The target is a SAV-6107-like HEPN domain-containing protein from Streptomyces. Its binding site is a surface formed by helices, where charged side chains, several of them arginines, lie among alanines and aromatic rings.

Target sequence: MQRQEAVWQARRDAYASFLGQIEVMKRAIAHMQATAGMYEEGLGRSGADLTAAKEAMARTFEVLWFRESALRLSVDTDEADRAEALMVLARRAMEHAEDFADAAWSAQRGPYEPGRRLDAAMRELHGGVLEWTRTARRNLEGGAQATD

The starting design is a helical minibinder of 82 residues: SIEEELDETYEELNELIDEAQAAGHKKGLPEKAMDKLEKELNRLSNKGVYIFYLLDDIEEAIELLEELIEEVEEIIEKVESA

This is the structural model for those sequences.
Amino acid sequence: MQRQEAVWQARRDAYASFLGQIEVMKRAIAHMQATAGMYEEGLGRSGADLTAAKEAMARTFEVLWFRESALRLSVDTDEADRAEALMVLARRAMEHAEDFADAAWSAQRGPYEPGRRLDAAMRELHGGVLEWTRTARRNLEGGAQATD
Amino acid sequence: SIEEELDETYEELNELIDEAQAAGHKKGLPEKAMDKLEKELNRLSNKGVYIFYLLDDIEEAIELLEELIEEVEEIIEKVESA
Repeated sequence: MQRQEAVWQARRDAYASFLGQIEVMKRAIAHMQATAGMYEEGLGRSGADLTAAKEAMARTFEVLWFRESALRLSVDTDEADRAEALMVLARRAMEHAEDFADAAWSAQRGPYEPGRRLDAAMRELHGGVLEWTRTARRNLEGGAQATD
Repeated sequence: SIEEELDETYEELNELIDEAQAAGHKKGLPEKAMDKLEKELNRLSNKGVYIFYLLDDIEEAIELLEELIEEVEEIIEKVESA
């Protein structure tokens, strides 16, 4: 009884921790895009600001990876695979944010297409999180009923 | 819900940005005019990102996104009447 409740609580905590870090990741990517856009427009951002935003984004992704790893220890294969799919989307969005920033930094006619790719990747990540959250809620509610 | 409205409004903005860019190609705008169009659309897109992902006040975000939508609609009208 107490062991099952402890496992359930650890699982719920891992879900909440992962979801919270995904939201932090989305904000870090958006901040990187906004910083790069302001830099290109001459609106008070420097190359150092871009570097700092990129480094913050990378650190945020490292924490996300750690929390995804912890979640994988608490859930079954199907749930682990869905979390990994979100990690793929987050990595793609991060890579597109780097491409967008590179285009903005170069001062070339280039940031529009990278910006649309980044926007598409961010919208995919956002939609994926919403879908995953619905599934995770259903699984946590179903998981409160012991399955043998 | 207001969160669903925010999502729908942001989706509409992005669809219109894509529509404006496509209208420029369909109209056959010369390279300089197309470059200018794409720079303006990129500026509006970056504002949309800030509003959607980084503003905490959802009602304010919706209002600001609607203002961006109006700007993109005006751009589409200008492009189509060029």

Binder helix 1 runs along target R116, D119, R123 and H126. Helix 2 stretches from target R109 and Y112 to R27 and A30, and the loop after it also reaches R27. Each variant is built on the best design so far, called the template, and compared with it. All structures and binding outcomes here are computed, not measured.

The first variant combines D35N and E38I in helix 2. Both original acids form salt bridges with target R109, and E38 also lies against target Y112. Predicted affinity falls sharply. I38 still meets Y112, but both bridges are gone. Binder Y10 and N14 also lose their hydrogen bonds to the target, although S45 gains one to target D119. Removing the negative charge beside R109 is a plausible cause, but the two substitutions cannot be judged separately.

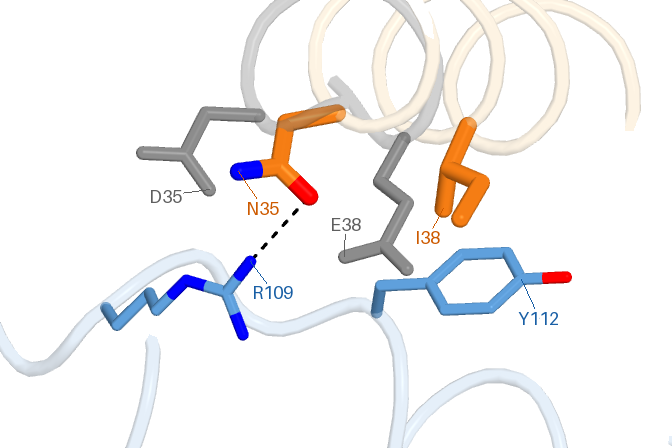
D35N and E38I beside target R109 and Y112, with old side chains in gray, new ones in orange and target residues in blue. The close-ups each come from a single predicted structure, whose polar contacts are dashed; the text goes by what most predictions agree on, which may be fewer bonds.

Next come D18A in helix 1 and D56E in the loop, replacing aspartates that pair with target R116 and R27, respectively. This variant ranks far lower. Neither new residue keeps a steady contact, and the hydrogen bonds from binder Y10 and N14 disappear again. Alanine has no charge to offer, while glutamate keeps the charge but may hold it in the wrong place. Either could contribute.

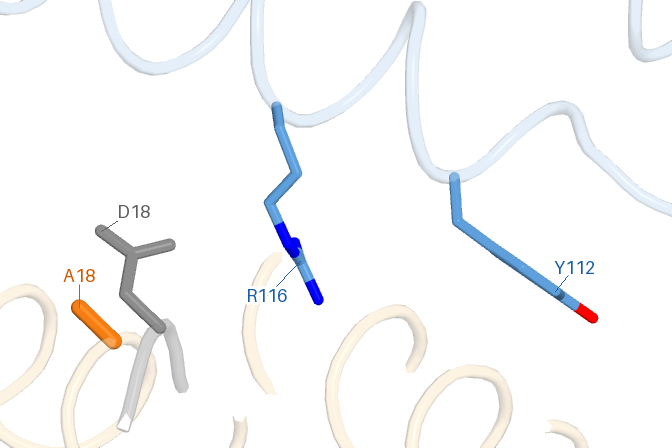
D18A with target Y112 and R116.

R43K exchanges one positive side chain for another where helix 2 rests against target E41. Predicted affinity is essentially unchanged. Lysine makes the same contact, suggesting that arginine's particular head group is not needed. The substitution is not kept.

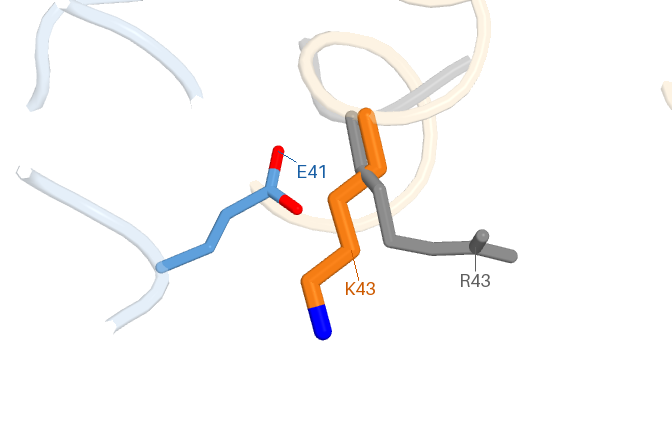
R43K next to target E41.

D18G alters only the helix 1 aspartate that bridges to target R116. It is predicted to impair binding. Glycine merely grazes target Y112, and binder N14 loses a hydrogen bond to R116. The aspartate probably helps hold that arginine where its neighbor can reach it, though glycine may also loosen the helix.

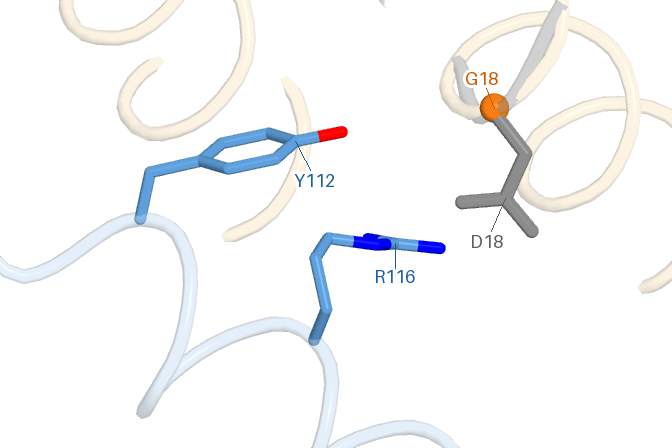
D18G with target Y112 and R116.

E38D shortens the helix 2 acid that pairs with target R109 and leans on Y112. The variant ranks lower. D38 retains the Y112 contact without the salt bridge, and binder N14 and I17 each lose an interaction with target R116. Since the charge is the same, the likely problem is reach.

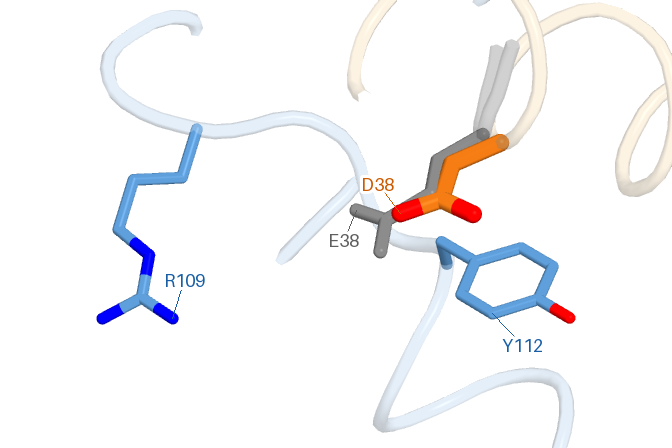
E38D beside target R109 and Y112.

In helix 1, I17Y puts an aromatic ring where isoleucine lies against target R116. The ranking holds about level, and the template stays. Y17 also rests on R116. Binder Q21 gains a hydrogen bond to target E113, but binder E38 sits near the like charge of E113, and S45 loses its bond to R116. These gains and losses may cancel.

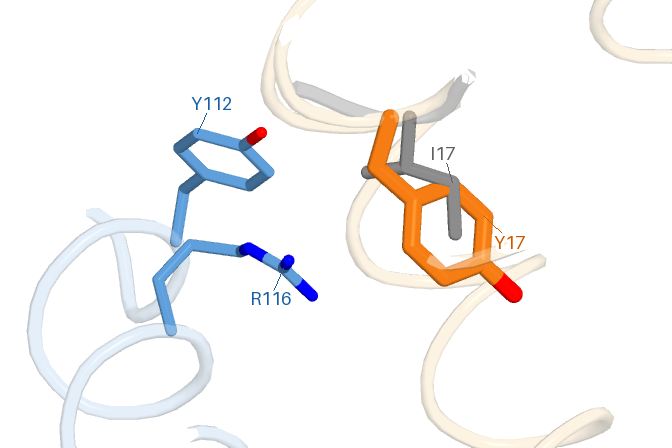
I17Y with target Y112 and R116.

N42Y is paired with D56Q. In helix 2, N42 only brushes target E40, F100, P111 and Y112, whereas D56 makes the loop's salt bridge to target R27. Predicted affinity falls steeply. The binder can no longer be placed reliably on the target, so there are no new contacts to interpret. Crowding by tyrosine and loss of the loop's charge are both possible causes.

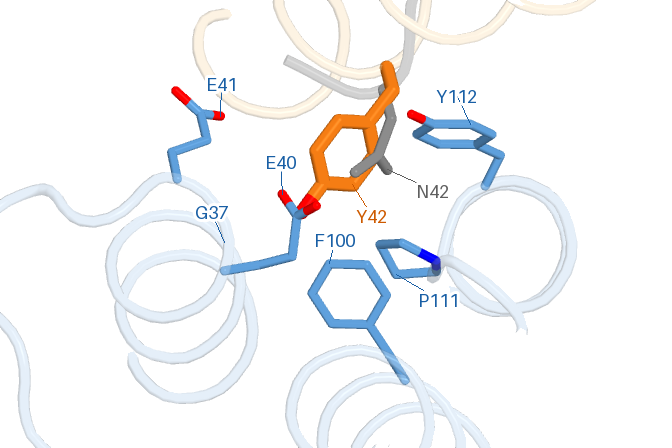
N42Y among target G37, E40, E41, F100, P111 and Y112.

Near the end of helix 2, F52E replaces a ring that sits against target H126 with an acid. This is predicted to impair binding severely. Glutamate finds no steady partner, and binder I17 slips off target R116, although N42 settles against target P111. The broad, nonpolar face of phenylalanine probably covers the histidine in a way that a flexible, charged side chain cannot.

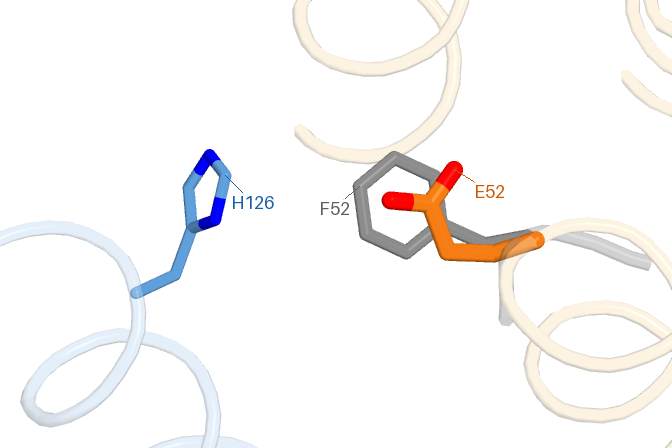
F52E next to target H126.

F52Y and Y53F add a hydroxyl to one ring and remove it from the next. F52 contacts target H126, while Y53 nestles against target K26, A30 and M122 and has a backbone hydrogen bond with R27. The pair ranks far lower. F53 preserves those contacts, but Y52 hardly reaches H126. That points toward position 52, in keeping with F52E, without excluding a role for the hydroxyl at 53.

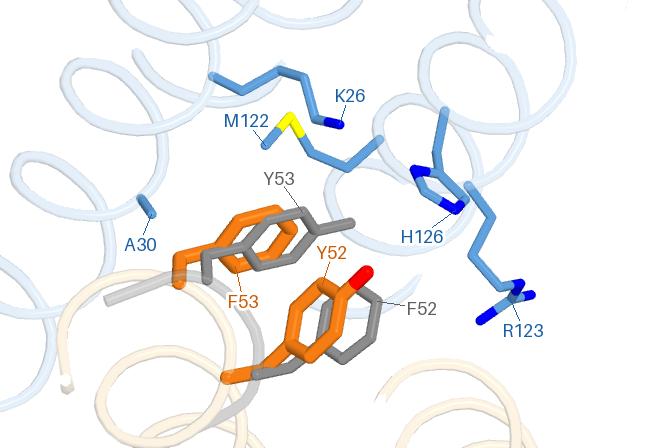
F52Y and Y53F with target K26, A30, M122, R123 and H126.

Another variant joins N14M in helix 1 with L64E in helix 3. N14 hydrogen-bonds to target R116 and touches R123, and L64 has no lasting target contact. Predicted affinity stays about the same, and neither substitution is carried forward. M14 keeps the backbone hydrogen bond with R116 and lies against target D119, while E64 remains out of contact. New packing may make up for the lost interactions.

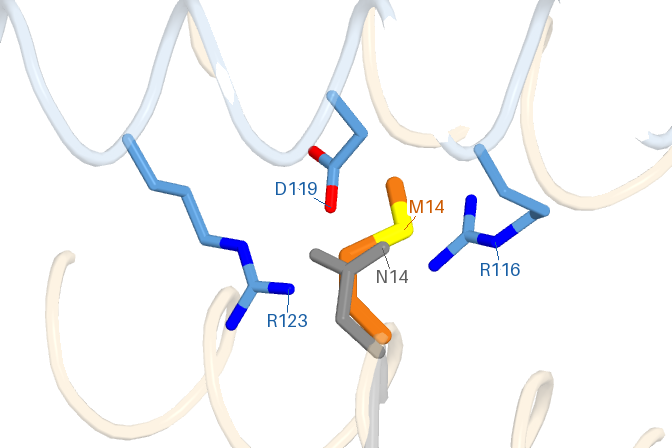
N14M with target R116, D119 and R123.

N42L places a nonpolar side chain of similar size where asparagine skims target E40, F100, P111 and Y112. Predicted affinity rises, and this variant becomes the template. Leucine fits against the rings of F100, P111 and Y112. Elsewhere, binder L41 gives up its contact with Y112, and Y53 gains a hydrogen bond to the backbone of target M122. Leucine probably suits this patch because it buries hydrophobic surface without a polar amide that needs partners.

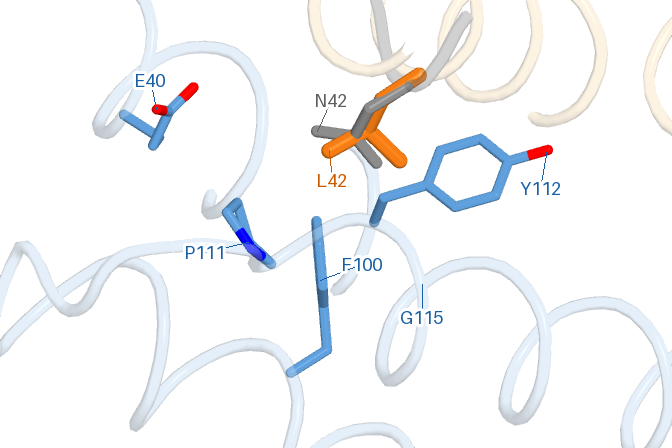
N42L among target E40, F100, P111, Y112 and G115.

On this template, K39R and V49A both alter helix 2. K39 lightly touches target E40, and V49 sits against target A30 and Q33. The pair is predicted to improve binding, so both join L42 in the template. R39 has no steady contact and A49 only grazes target Q33 and D119, so their own contacts do not explain the gain. However, binder S45 now hydrogen-bonds to D119 in place of Y10, and Y53 gains a bond to the backbone of target R123. The smaller alanine may let the helix settle differently, but neither substitution is tested alone.

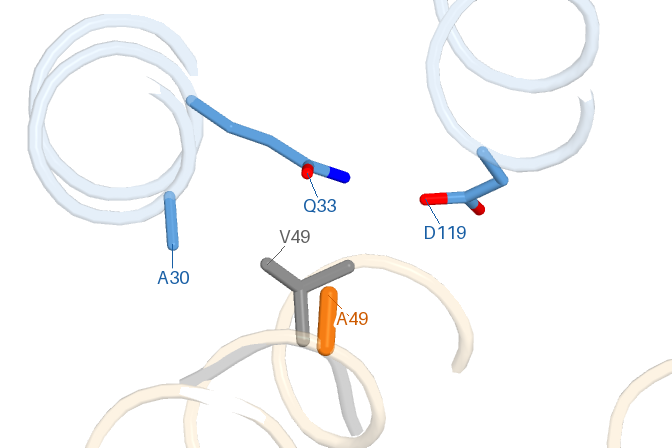
V49A with target A30, Q33 and D119.

D18L and E38M make two acidic positions nonpolar. D18 bridges to target R116, and E38 in this template contacts target Y112 without its earlier bridge to R109. Predicted affinity falls a long way. M38 stays against Y112, but L18 scarcely meets R116, and binder N14 and I17 lose their hold on that arginine. The pattern echoes D18A and D18G, suggesting that the aspartate organizes this cluster, though E38M may share the cost.

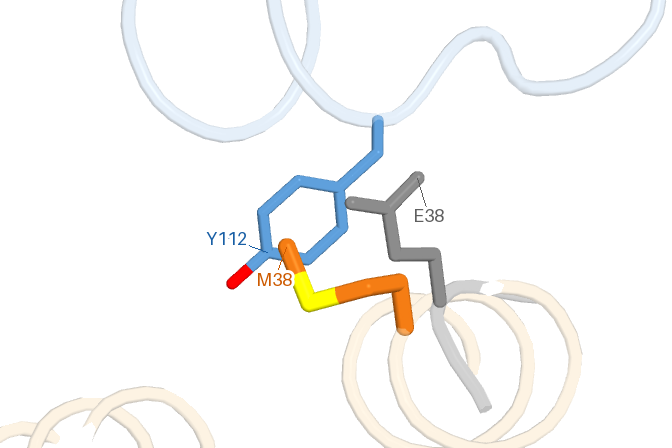
E38M next to target Y112.

S45K and Y53T lengthen one helix 2 side chain and shrink another. S45 hydrogen-bonds to target R116 and D119. Y53 lies against target K26, A30 and M122, with backbone hydrogen bonds involving R27, M122 and R123. The variant ranks far below the template, and no dependable bound arrangement emerges. Lysine could crowd and repel R116, and threonine could leave the ring's space unfilled, but both ideas are conjecture.

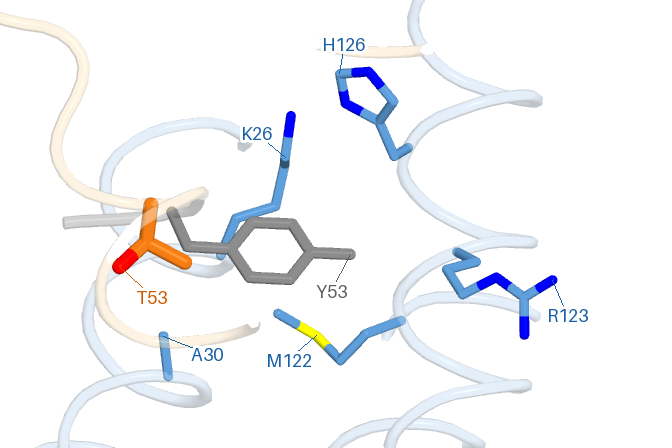
Y53T, laid onto the template's pose, with target K26, A30, M122, R123 and H126.

L42P substitutes proline for the leucine that contacts target F100, P111 and Y112. It is predicted to impair binding greatly. Proline still meets P111 and Y112 but misses F100. Its shorter reach is one likely reason, and its lack of a backbone NH may also disturb helix 2.

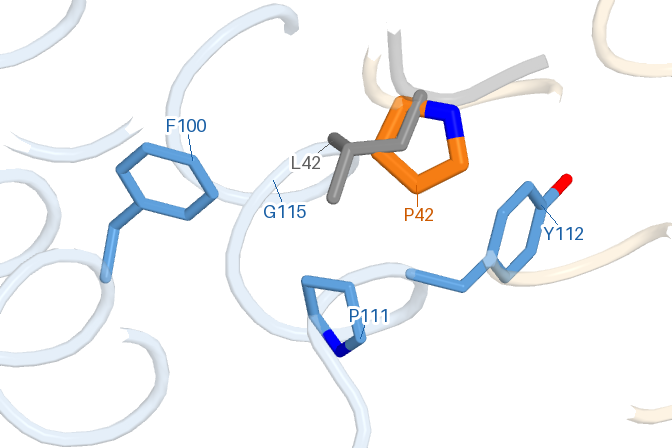
L42P among target F100, P111, Y112 and G115.

R43K is tried on the current template, where the arginine still rests against target E41. The variant ranks about the same and is not adopted. Lysine keeps the contact, while binder Y53 loses its bond to the backbone of target R123 at no evident cost. Either long, positive side chain seems adequate beside this glutamate.

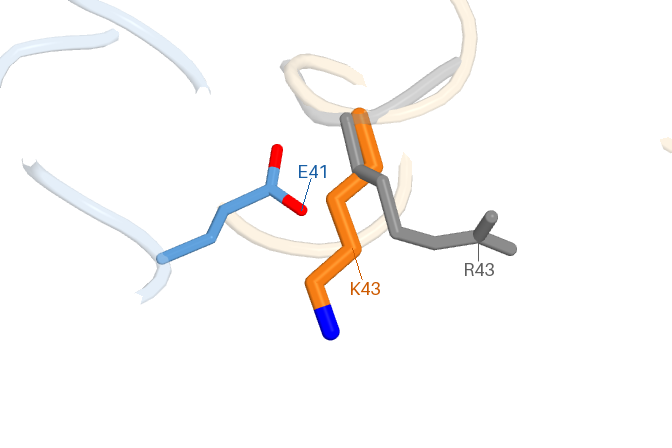
R43K with target E41.

The best design overall carries K39R, N42L and V49A. Its interface is modelled with confidence, and its predicted affinity is far above that of the starting design.

Final sequence: SIEEELDETYEELNELIDEAQAAGHKKGLPEKAMDKLERELLRLSNKGAYIFYLLDDIEEAIELLEELIEEVEEIIEKVESA

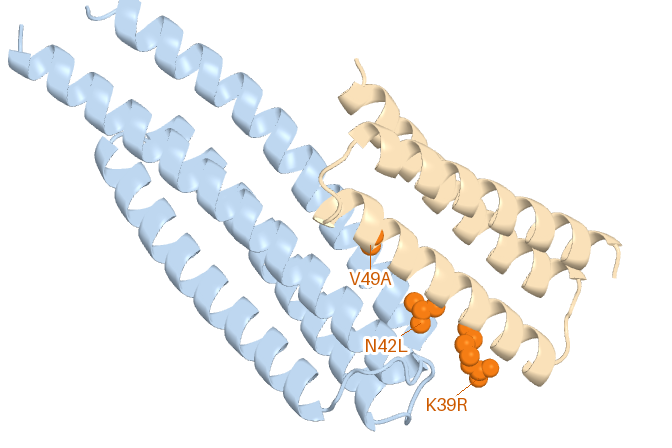
The final complex, with the target in pale blue, the binder in pale orange and side chains that differ from the start as orange spheres.

For this target, the predictions favor nonpolar packing at two places along binder helix 2: leucine at 42 against target F100, P111 and Y112, and phenylalanine at 52 against target H126. Between these patches, they favor a polar network around target R116 and D119, with aspartate at binder position 18 supported by N14 and S45. At binder position 38, glutamate is preferred to the shorter aspartate. The small S45, aromatic Y53 and acidic D56 are sensible to retain, although each is changed only alongside another residue. Likewise, alanine at 49 is favored only as tested, together with R39.

Binder positions 14, 17 and 43 tolerate the replacements tried, all of which stay in touch with the target. The predictions argue against removing the acid facing target R116, putting proline at 42 or making the side chain at 52 more polar. They also call for care with conservative substitutions, since a side chain that keeps its charge can still lose its partner.